The target is a zinc finger CHC2-type domain-containing protein from Pseudomonadota, possibly just one domain of it.

Target sequence: MKKAHPTLGKHRNTNTDKPKKFGLNRALLPDPIEYLNARGYAVKGRGEWREMICPFHDDSTPSLRINSRKGCFKCMACEAKGGDLIAFHQLLTGKSFIEACKDLGAWENDK

Starting nanobody, numbered sequentially along the chain: EVQLVESGGGLVQPGGSLRLSCAASGSTSGINLKAWYRQAPGKGRELVAGISIIGDTKYADSVKGRFTISRDNAKNTLYLQMNSLRPEDTAVYYCAFRRRVGVGEEPEYYWGQGTLVTVSS

This is the structural model for those sequences.
């Protein structure tokens, strides 16, 4: 795989001409709120950040904050956290990254 | 910190049944997987069955259809119903709880002392 040298007319390594093989395609990830509703979680609030009862500890009040666009989350009580919906699914199911991506329909096989 | 105590092991004839219990005490905050492992003499510890926060279960191929993992969250107890037992199921069975608060962080495992299951005629 070929990379541009920094000294040859410097350009950022944004499109490196790497062949697309397989793996995570984030465009295929489900909407975080639809994902949560489908699993029976009541999500409260109206803005980009929503609240819900945390599934990662025994709680009767909403303590988990989750982003409706990115799916990043943090529980203000038990400190469970993650940077996207994949991480949320991994914590819920105990699955590996790849298994979670496949569960979410976002893993593309090599073709 | 979680403490785990297994019970229900014993000597049973092939084809028999046993129900293992794992009583948990202490905080279960951050536990995202509860599981049974077993270790036969001279072998490594292997996963037998696991159950996630949402109740999804996973079984080793060798026990599918014979063993059932279940839990009672109100009693902080994990169970393993073992039916149609075979001599190769003979092992020390361990209850394990995995604490993980973030996928980028190192998981922490809590283990019981184990309960011996012997399947012999």

Every structure and binding outcome here is a computed prediction, and none comes from an experiment.

The first trial swaps two neighbours in the binder's CDR2, I53L and I54L, and the result is a predicted loss of affinity. Leucine keeps the size and hydrophobicity of isoleucine but moves the branch away from the backbone. Neither the start nor the variant can be placed reliably on the target, so there are no contacts to explain the loss.

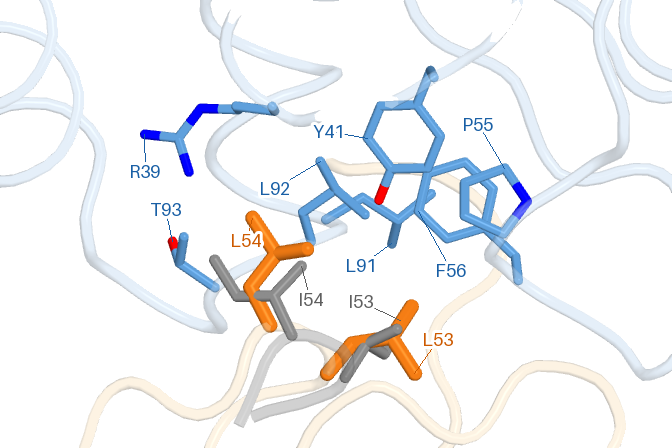
I53L and I54L near target Y41, F56, L92 and T93, with old side chains gray, new ones orange and target residues blue. The close-ups each come from a single predicted structure, whose polar contacts are dashed; the text counts only contacts that most of the models share.

After S29W in CDR1 and I53V in CDR2, predicted affinity is lower than at the start. One swap adds a large aromatic ring and the other trims a methylene. The pose remains uncertain, and we cannot tell which matters.

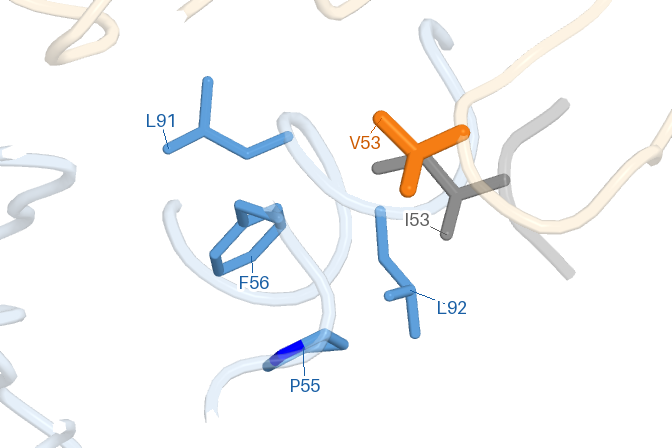
I53V with target P55, F56, L91 and L92.

Our calculations indicate that G30H in CDR1 with S52D in CDR2 disfavors complex formation. The pair replaces a flexible glycine and adds a negative charge, but without a trustworthy pose we cannot tie either change to the target. The start remains the best design so far.

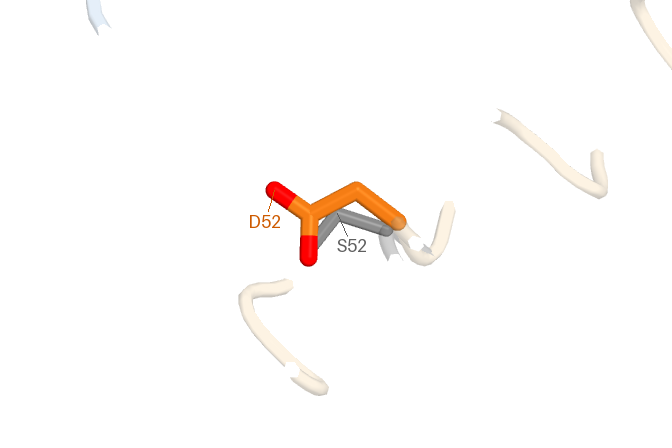
S52D, with the old binder laid onto the new pose and no target residue close enough to draw.

For binding to the target, R100Q with V101M in CDR3 is predicted to be beneficial, and a credible pose appears. Binder Q100 rests against target L91, while binder M101 lies on target A80 and forms a backbone-to-backbone hydrogen bond with target K81. Shedding a positive charge may help beside that leucine and lysine, and methionine reaches farther than valine, though we cannot divide the credit. Both swaps are carried forward.

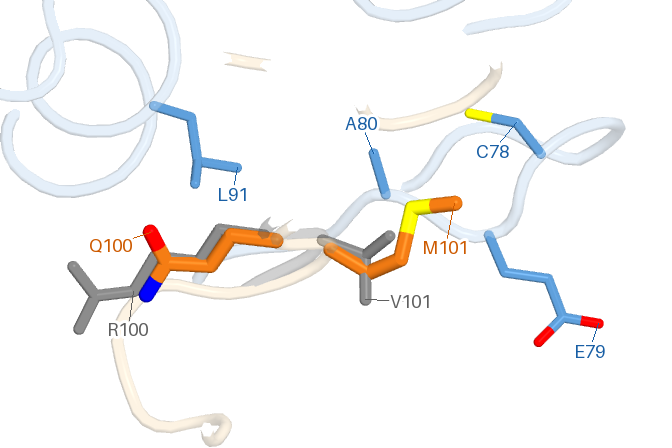
R100Q and V101M with target C78, E79, A80 and L91.

Should I54F and M101L be made on that design, predicted recognition deteriorates. Binder I54 sits against target L92 and T93, and M101 holds the A80 and K81 site, but the variant has no dependable pose. The ring may be too bulky at 54, or leucine too short at 101.

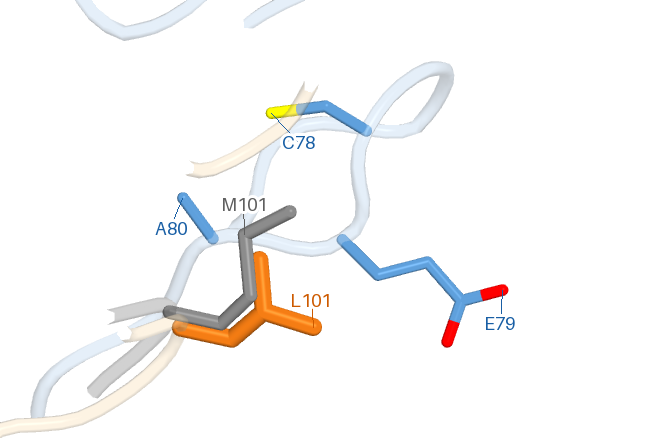
M101L with target C78, E79 and A80.

The variant with I53Y in CDR2 and E105Y in CDR3 shows a large predicted loss of affinity. In the best design so far, binder I53 packs against target F56 and L92 and hydrogen-bonds to L92 backbone to backbone, while binder E105 forms a salt bridge with target K81. Tyrosine could crowd the first site and cannot supply the charge at the second. The pose becomes unreliable.

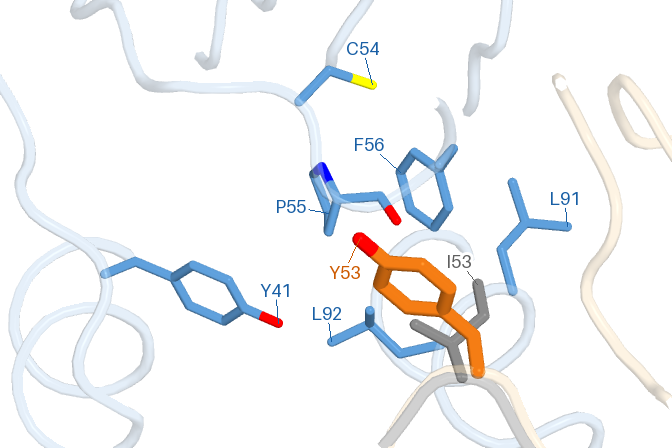
I53Y near target P55, F56, L91 and L92, with the variant laid onto the earlier design's pose.

After S29E and I53L, predicted affinity is about the same. Binder S29 only grazes target F56, H57 and C78, whereas the longer glutamate settles against C78. Binder L53 reproduces the isoleucine's packing on F56 and L92 and its backbone hydrogen bond, so this hydrophobic patch appears to accept either isomer. Neither swap is kept.

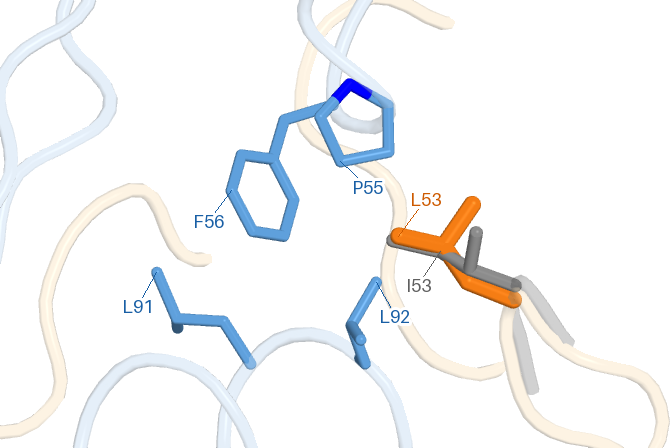
I53L with target P55, F56, L91 and L92.

Our calculations indicate that E105Y on its own disfavors complex formation. The binder gives up the carboxylate that pairs with target K81, and the pose is no longer secure, suggesting that this salt bridge helps hold CDR3 at this stage. The loss is smaller than with I53Y alongside, so that swap probably carries a cost of its own.

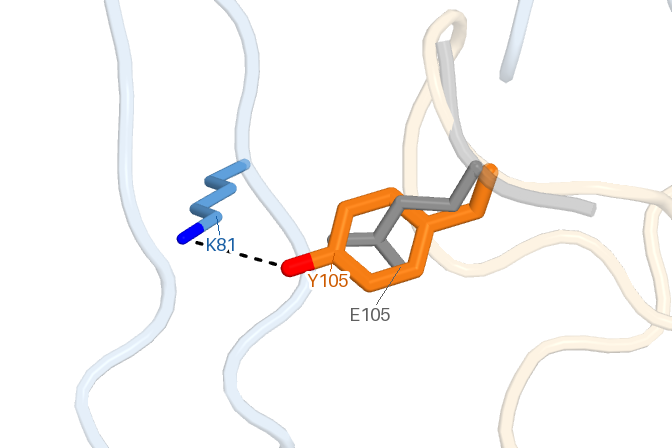
E105Y with target K81.

For binding, I53V alone is predicted to be harmful. Isoleucine covers target F56 and L92, and with just one carbon fewer the binder cannot be placed with confidence. Since leucine preserves those contacts, the likely problem is that valine is too small to fill the patch.

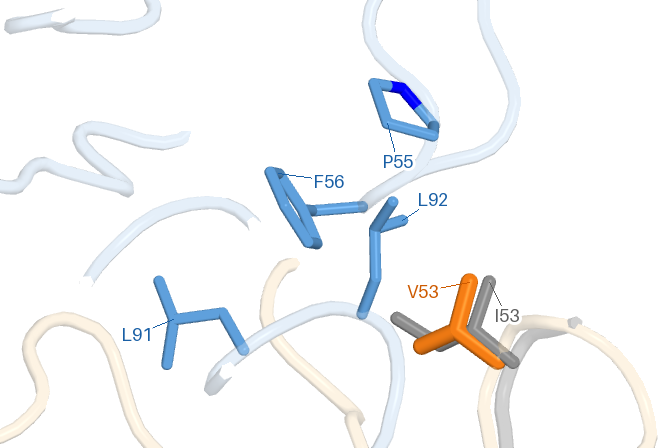
I53V with target P55, F56, L91 and L92.

Should S29N in CDR1 and D56Y in CDR2 be made, modelled recognition deteriorates. Both original residues are peripheral: binder S29 brushes target F56, H57 and C78, and binder D56 brushes target T93 and K95. The variant has no convincing pose. Losing an acid near K95 might contribute, but such light contacts do not really explain the result.

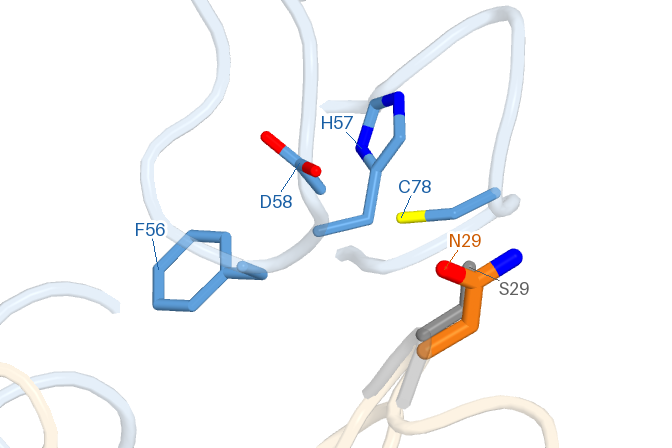
S29N with target F56, H57, D58 and C78.

The single swap M101Y gives a large predicted gain in affinity. Where methionine packs only on target A80, tyrosine spreads across C78, E79 and A80 and keeps the backbone hydrogen bond to K81. A broad, flat ring seems well suited to this loop, whose small alanine probably lets it lie close. This becomes the best design so far.

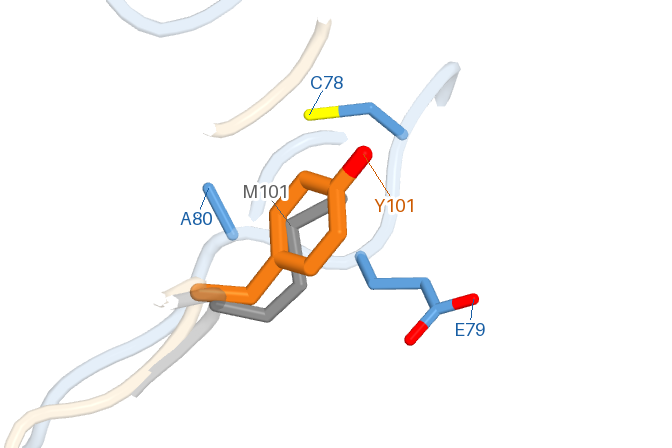
M101Y with target C78, E79 and A80.

After S52D and I53F, predicted affinity is much lower. Binder S52 sits against target T93 and I53 against F56 and L92, and with the swaps the pose falls into doubt. Aspartate would bring a charge into close quarters, and phenylalanine may overfill the patch, as tyrosine may have done. Either could be responsible.

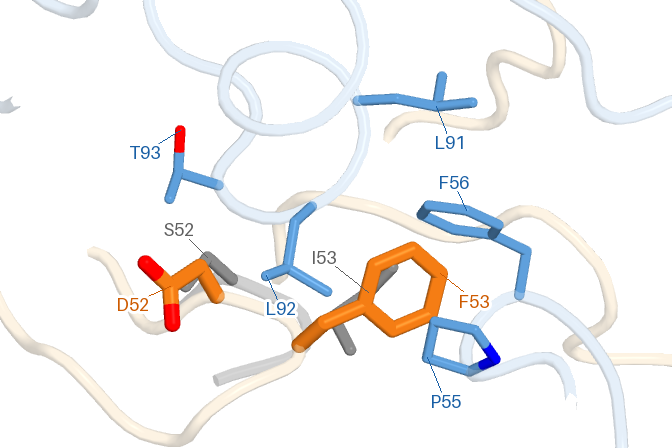
S52D and I53F with target P55, F56, L91, L92 and T93.

Our calculations indicate that I54N with Y101H strongly disfavors complex formation. Binder N54 still touches target L92, but offers it a polar amide in place of hydrocarbon. Binder H101 keeps the backbone bond to K81 and contact with E79, yet loses C78 and A80. The smaller ring's reduced coverage is a plausible cause, although the two effects are not separated.

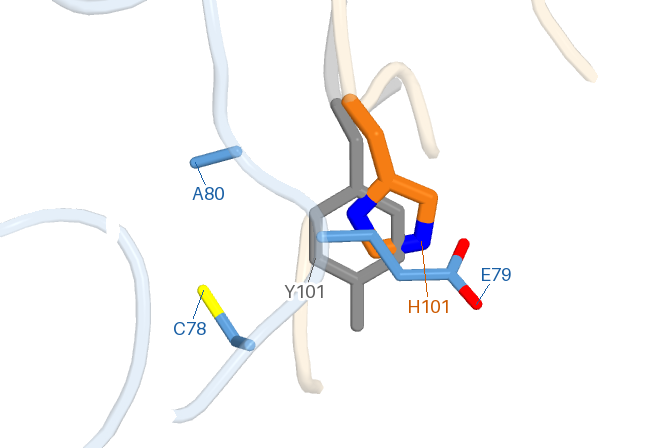
Y101H with target C78, E79 and A80.

For binding, R98E in CDR3 is predicted to be very harmful. Binder R98 hydrogen-bonds to the backbone of target G94, just past the end of a helix, where exposed carbonyls tend to welcome a positive donor. Glutamate is shorter, oppositely charged and unable to donate that bond, which probably explains why no reliable pose remains.

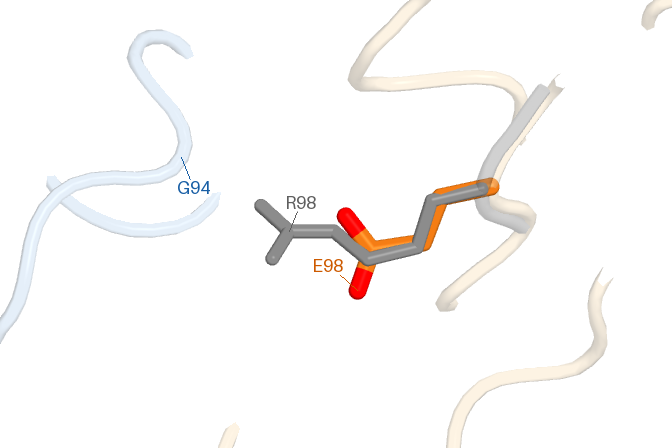
R98E with target G94.

Should S29P and I54L be made, predicted recognition deteriorates sharply. Binder P29 now presses on target H57, L54 keeps the packing on target L92 and adds a backbone hydrogen bond to it, and binder S52 also gains a bond to the L92 backbone. These contacts look favorable and do not account for the loss. Proline may constrain CDR1 awkwardly, but that is conjecture.

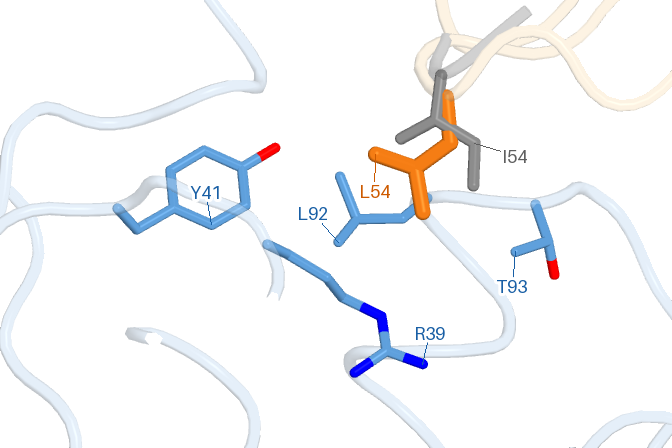
I54L with target R39, Y41, L92 and T93.

The variant with I54L and G102S shows a predicted gain in affinity. Binder L54 extends its packing from target L92 to Y41, and the hydrogen bonds from L54 and S52 to the L92 backbone appear again. In CDR3, G102 merely skims target K81 and L91, whereas serine packs against K81. Neither swap is tested alone, so the gain belongs to the pair, though it does point to proline as the likelier problem in the previous trial. Both are kept.

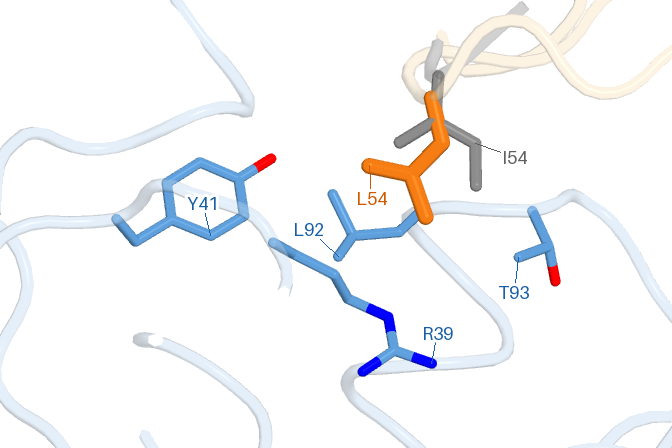
I54L with target R39, Y41, L92 and T93.

The best design overall thus carries I54L, R100Q, V101Y and G102S. It is predicted to bind far better than the start, and its modelled interface is well defined.

Final sequence: EVQLVESGGGLVQPGGSLRLSCAASGSTSGINLKAWYRQAPGKGRELVAGISILGDTKYADSVKGRFTISRDNAKNTLYLQMNSLRPEDTAVYYCAFRRQYSVGEEPEYYWGQGTLVTVSS

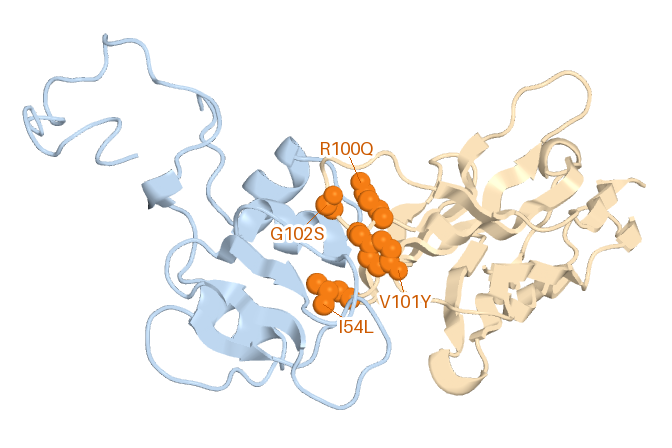
The whole final complex, with the target pale blue, the binder pale orange and side chains that differ from the start as orange spheres.

The predictions favor a binder that covers the hydrophobic surface around target F56, L91 and L92 and pins it with hydrogen bonds to the backbone. In CDR2, that means isoleucine or leucine at 53 against F56 and L92, leucine at 54 reaching Y41 and L92, and a small serine at 52, with all three bonding to the L92 backbone. From CDR1, binder G30 bonds to the backbone of target F56, and N32 to that of L91.

In CDR3, the strongest single-swap evidence is for tyrosine at 101, lying across target C78 to A80 with its backbone bonded to K81, and for arginine at 98, bonded to target G94. Neutral Q100 on L91, small S102 on K81 and hydrophobic V103 on A87, Q90 and L91 complete the surface. Glutamate at 105 is worth retaining, although its salt bridge is seen in an earlier design and is not among the final contacts.

The predictions argue against valine at 53, an acid at 98 and tyrosine at 105. With less certainty, because they come only in pairs, they also discourage aromatics at 53, aspartate at 52, phenylalanine or asparagine at 54, leucine or histidine at 101, and proline at 29.